Side-chain changes in a nanobody against a stress-response A/B barrel protein

The surface covered by this nanobody consists mainly of helices, with an adjoining loop and a few strand residues. It belongs to a stress-response A/B barrel domain-containing protein from Rhodobacterales. Every structure and every verdict on binding here comes from computation, not measurement.

Target sequence: MIRHCVMLDVPSAAIKDLEVALRDLETLTRTLPGISGFVAGPNRDFEDKTPGYSYGFTLDAKDAAALQSYADDPAHQAIGRRLVALCPKGGDGILVYDLETAN

Starting nanobody: QVQLQESGGGLVQAGGSLRLSCTTSGFTSDTNALSWFRQAPGEEREFVGAIVLNTGNLYYADSVKGRFTISRDNAKNTFYLQMNSLKTEDTAVYYCAARKLLPGVYSSTQYWGQGTQVTVSS

Numbering runs sequentially along each chain rather than following an antibody scheme. At the start, the binder's CDR3 lies across target residues from Ala71 to Val96, CDR2 reaches target Asp17, and both CDR1 and CDR2 touch target Ala85. Each mutant is made from, and compared with, the best design so far, called the incumbent.

With V52D, L101W and V105F, the predicted affinity for the target falls. In the incumbent, Val52 of CDR2 touches target Ala85, while in CDR3 Leu101 rests on target Arg81 and Val84, and Val105 on target Ala71 and His76. The mutant cannot be placed reliably, and the effects of the new charge and the two larger rings cannot be separated.

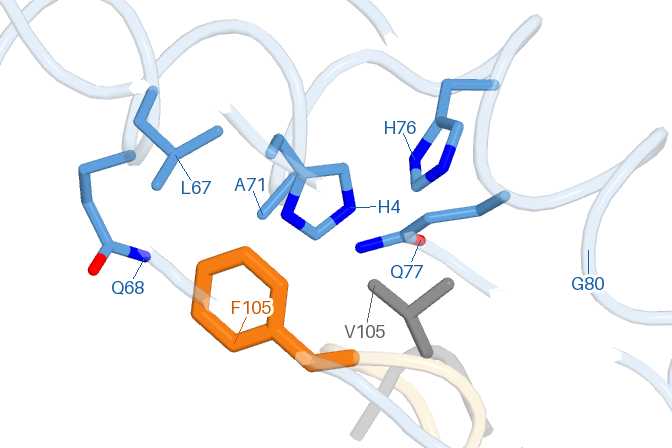
Close-up of V105F near target Ala71 and His76, with the old side chain gray, the new one orange and target residues blue. Here and below, any dashes link polar atoms that lie close in one sampled model; the text counts only contacts that most of the models share.

With R99I, the binder may well bind more avidly, according to the prediction. Arg99 in CDR3 hydrogen-bonds to the backbone of target Val84, Cys87 and Pro88 and lies against Gly90; isoleucine keeps only the Gly90 contact. Elsewhere, binder Gln110 gains contact with target Lys89, and binder Asn57 loses its hydrogen bond to target Asp17. A compact nonpolar group may fit this loop well enough to outweigh the lost bonds. This mutant becomes the incumbent.

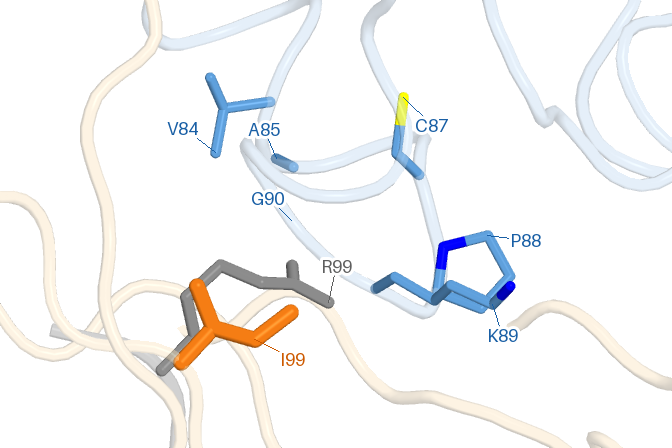
R99I beside target Val84, Cys87, Pro88 and Gly90.

The predicted consequence of I99F is greatly weakened binding. Isoleucine sits against target Gly90, whereas the phenylalanine mutant finds no dependable position. A rigid ring may be too broad for the space beside the loop.

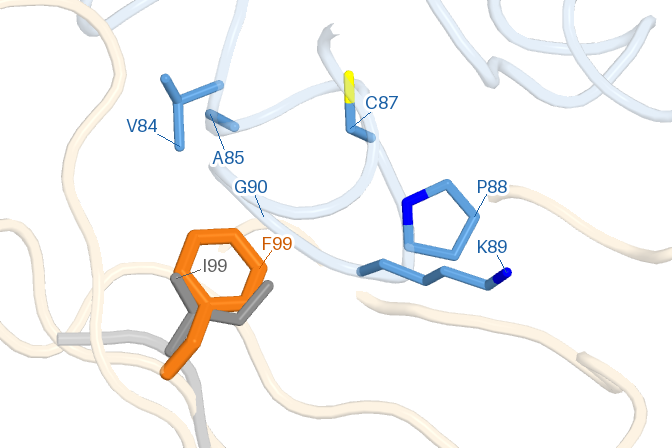
I99F beside target Pro88, Lys89 and Gly90.

As for Y59F, modelled binding suffers severely. Tyr59 in CDR2 lies against target Ala13, Ala14, Asp17 and Leu86 and hydrogen-bonds to Asp17. The change removes only the hydroxyl, yet no convincing complex remains, which suggests that this bond is an anchor.

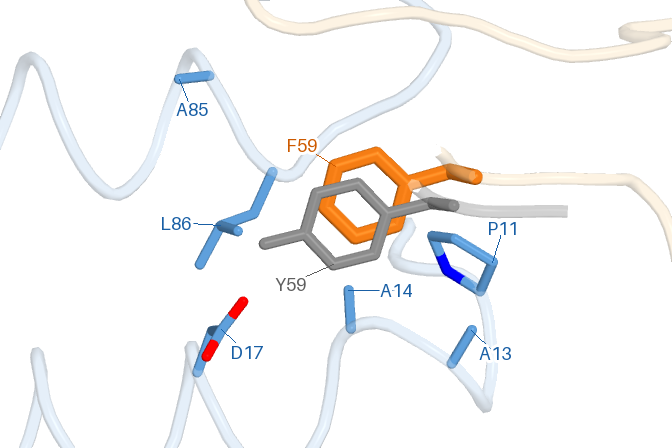
Y59F among target Ala13, Ala14, Asp17 and Leu86.

Introduced together, D30N, V52N and Q110K give a computed affinity that is badly compromised. Asp30 in CDR1 has no steady target contact, binder Val52 touches target Ala85, and Gln110 in CDR3 bonds to the backbone of target Pro88 while touching Lys89. The mutant's placement is uncertain. Repulsion between the new lysine and target Lys89 is plausible, but is not tested alone.

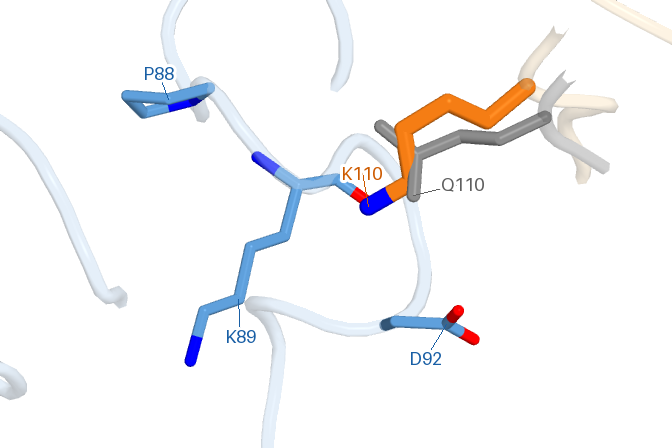
Q110K near target Pro88, Lys89 and Asp92.

Y106F is predicted to make the nanobody a far looser binder than the incumbent. Tyr106 in CDR3 occupies a nonpolar patch formed by target Gly80, Leu83, Val84, Ile94 and Val96. The mutant has no trustworthy bound arrangement. Since the hydroxyl makes no hydrogen bond to the target in this incumbent, the contacts do not explain the loss.

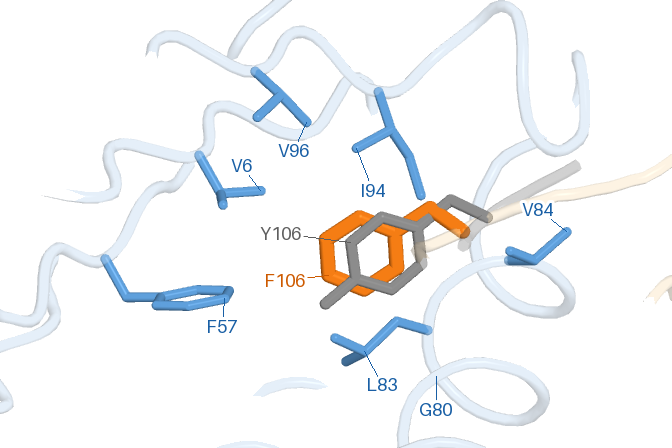
Y106F among target Leu83, Val84, Ile94 and Val96.

With Q110D, the predicted affinity falls steeply, and the binder's position becomes uncertain. Aspartate is shorter than glutamine and cannot donate a side-chain hydrogen bond to the backbone of target Pro88. A negative charge near target Lys89 apparently does not compensate.

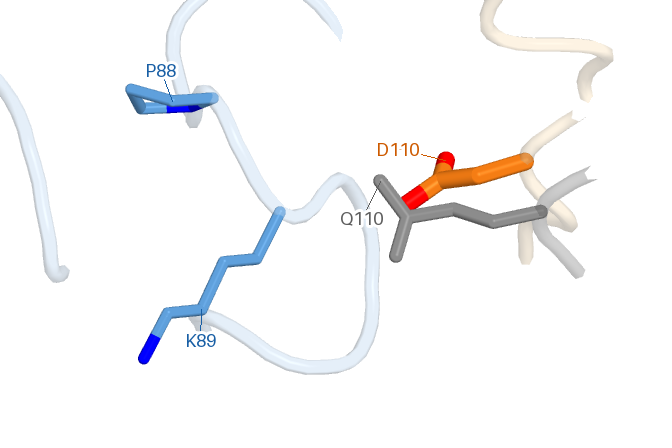
Q110D beside target Pro88 and Lys89.

With L101A, the binder is expected to bind about as before. Alanine keeps the contact with target Arg81 but gives up Val84. Binder Asn57 regains its bond to target Asp17, while binder Asp62 loses its bond to target Ser12 and binder Gln110 its contact with target Lys89. The bulk of leucine seems dispensable, but without a gain the incumbent stays.

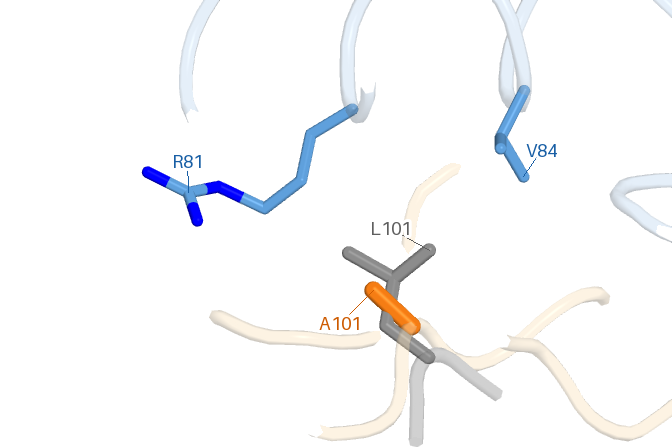
L101A beside target Arg81 and Val84.

The computed consequence of Y59W is much weaker binding. Tryptophan retains target Ala13, Ala14 and Leu86 and adds Pro11 and Pro88, but makes no bond to Asp17. Binder Val105 gains target Gln77, while binder Val52 and Asp62 lose target Ala85 and Ser12, respectively. Broader packing seems a poor substitute for the tyrosine's hydrogen bond.

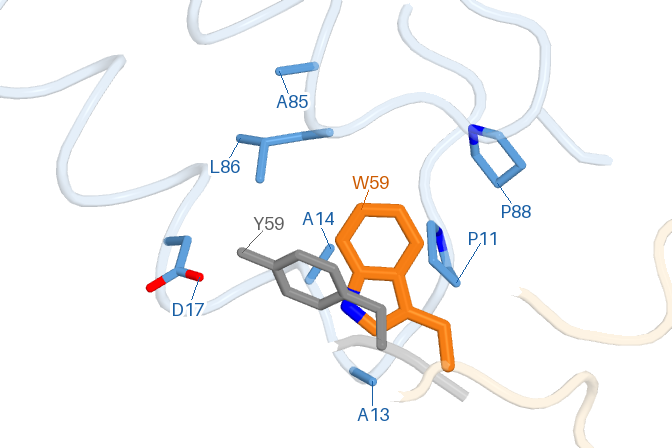
Y59W among target Pro11, Asp17, Leu86 and Pro88.

In the case of Y59H, predicted binding suffers heavily, and no reliable complex emerges. Histidine can form hydrogen bonds, but its shorter side chain probably cannot reach target Asp17 as tyrosine does.

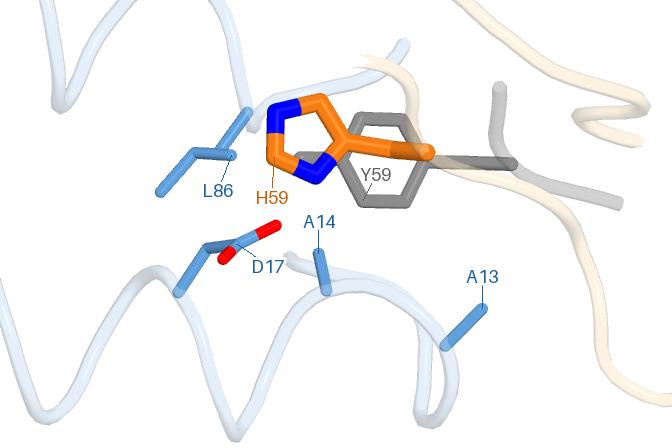
Y59H among target Ala13, Ala14, Asp17 and Leu86.

Introduced into the binder, N54D gives an improved predicted affinity. Neither side chain at this CDR2 position makes steady contact with the target, although Asn32 in CDR1 gains a hydrogen bond to the backbone of target Ala85. The benefit may be indirect, through loop adjustment or longer-range electrostatics. The change is carried forward with R99I.

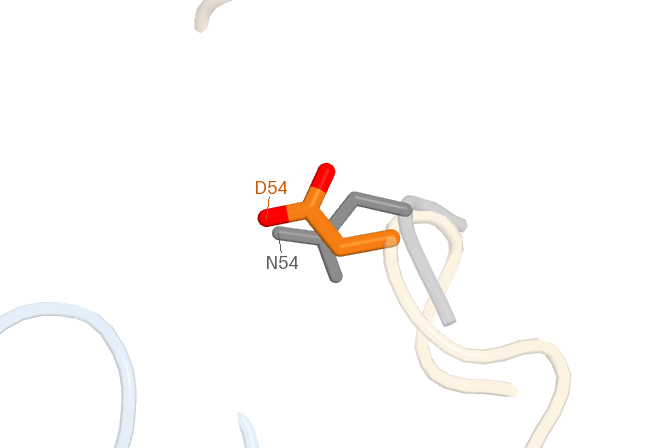
N54D, with no target residue close enough to be drawn.

S108A likely makes the nanobody a far looser binder in the model. Ser108 in CDR3 hydrogen-bonds to the backbone of target Gly91. Alanine lacks the hydroxyl, and the mutant has no well-defined placement, so this small polar contact may hold CDR3 in register.

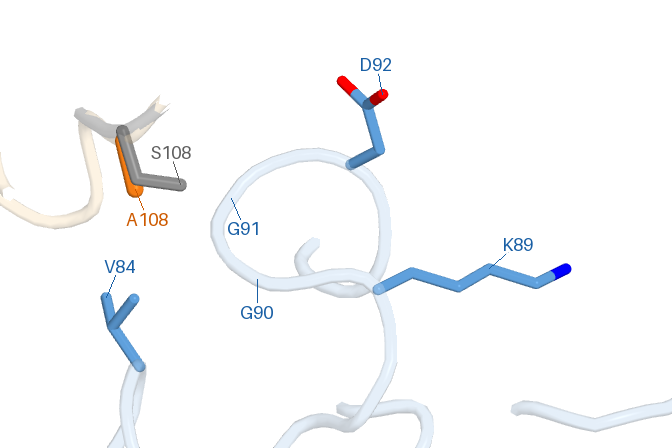
S108A beside target Gly90, Gly91 and Asp92.

With V52I, Y59F and I99V, computed affinity falls sharply. The original residues engage target Ala85, Asp17 and Gly90, respectively, and the mutant yields no credible complex. Y59F is very damaging alone and could account for the result, leaving the other two changes unresolved.

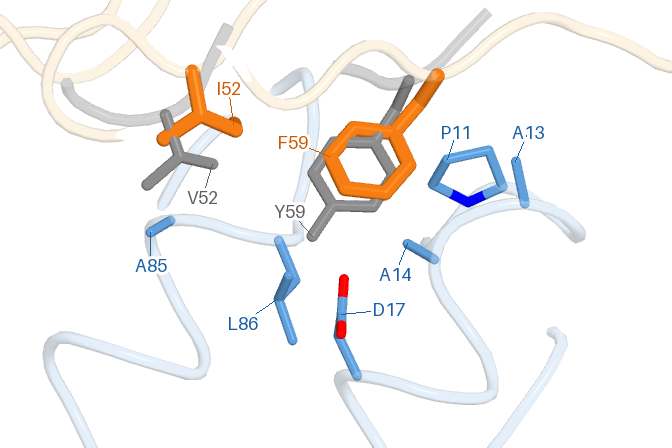
Y59F and V52I near target Asp17, Ala85 and Leu86.

With L101S, the prediction is that the binder may well bind much as before. Serine, like alanine, keeps target Arg81 and loses Val84; binder Asn32 also loses its bond to target Ala85. Position 101 again appears to tolerate a small residue, and the incumbent stays.

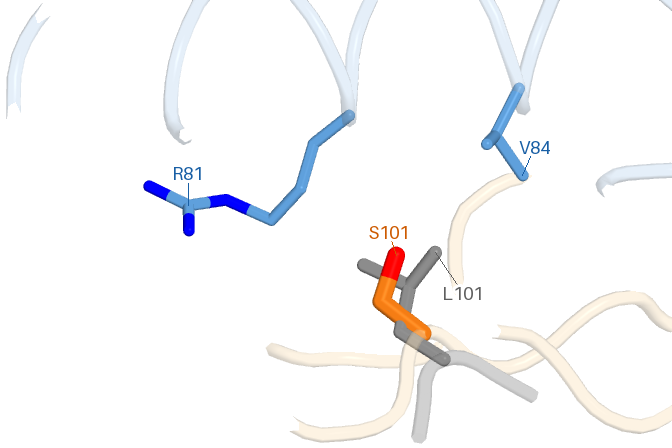
L101S beside target Arg81 and Val84.

The predicted consequence of N32I is strengthened binding. Asn32 in CDR1 touches only target Ala85, bonding to its backbone. Isoleucine gives up that bond but spreads across target Arg81, Val84 and Ala85. This helix face offers methyl groups and the aliphatic stem of arginine, which probably suit a nonpolar partner. N32I joins the incumbent.

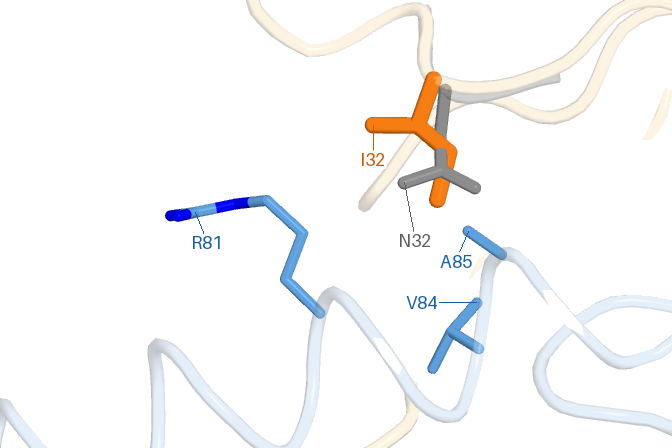
N32I beside target Arg81, Val84 and Ala85.

As for D54L, Y59D and S108L together, modelled binding suffers greatly. In the incumbent, Asp54 grazes target Arg81, Tyr59 bonds to target Asp17, and Ser108 bonds to target Gly91. The mutant cannot be positioned with confidence. It loses two apparently important hydroxyls and may set one carboxylate against another, but no single change can be blamed.

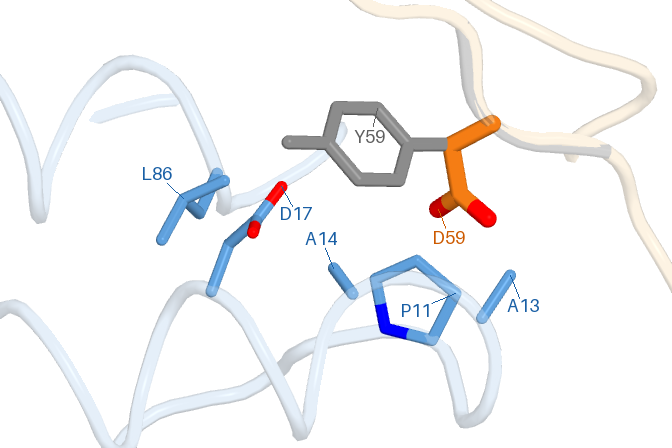
Y59D, with the mutant laid onto the earlier design's pose, near target Ala13, Ala14, Asp17 and Leu86.

Introduced into the binder, Y106G compromises the predicted affinity. In this incumbent, Tyr106 both fills its nonpolar patch and hydrogen-bonds to target His76. Glycine only brushes target Val84 and Gly91, presumably leaving the patch uncovered and the loop more flexible.

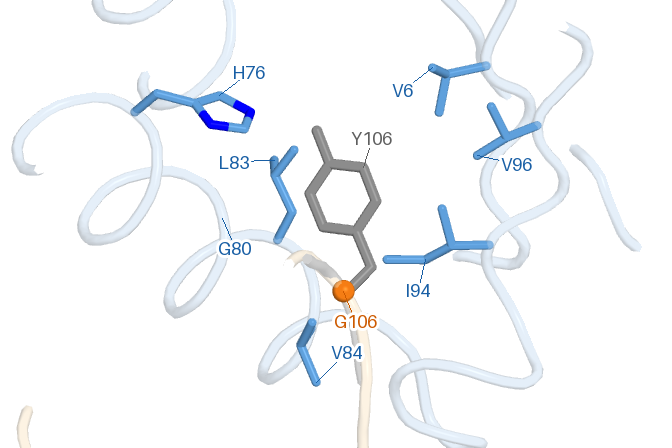
Y106G near target His76, Leu83, Val84, Ile94 and Val96.

V52N, L101A and Y106F are together predicted to make the nanobody a tighter binder than the incumbent. Binder Asn52 only skims target Ala85, and binder Ala101 only skims target Arg81, where their predecessors pack closely. Binder Phe106 loses the bond to target His76 but keeps the nonpolar patch and adds target Val6. Meanwhile, target Arg81 gains a hydrogen bond with the backbone of binder Ser29 and a salt bridge with binder Asp30. A smaller residue at 101 may let this arginine approach CDR1, though no change can be credited individually. Y106F alone fares very badly in an earlier incumbent, so its effect appears to depend on context. All three changes are kept.

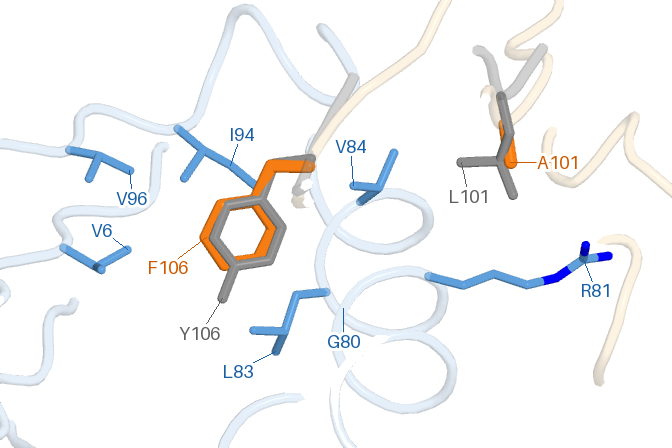
Y106F and L101A among target Val6, Arg81, Val84, Ile94 and Val96.

The best design overall carries N32I, V52N, N54D, R99I, L101A and Y106F. It is predicted to bind far better than the start, with a confidently modelled interface.

Final nanobody: QVQLQESGGGLVQAGGSLRLSCTTSGFTSDTIALSWFRQAPGEEREFVGAINLDTGNLYYADSVKGRFTISRDNAKNTFYLQMNSLKTEDTAVYYCAAIKALPGVFSSTQYWGQGTQVTVSS

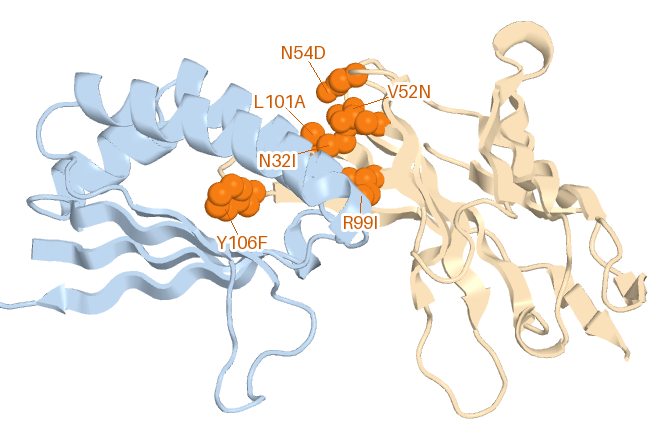
The whole final complex, with the target pale blue, the binder pale orange and side chains that differ from the start as orange spheres.

Against this target, the predictions favor a few precise polar contacts: binder Tyr59 to target Asp17, and binder Ser108 and Gln110 to the backbone of target Gly91 and Pro88, respectively. They favor isoleucine at binder position 32, against the helix bearing target Val84 and Ala85, and at 99, against target Gly90. Binder position 106 is best served by an aromatic ring on the patch around target Leu83, Ile94 and Val96, with phenylalanine succeeding only alongside other changes. Position 101 can be small, and in the final model binder Asp30 and Asp54 both form salt bridges with target Arg81. The predictions disfavor replacing Tyr59, even with another aromatic residue, removing the hydroxyl at 108, placing a bulky ring at 99 or aspartate at 110, and stripping the ring from 106.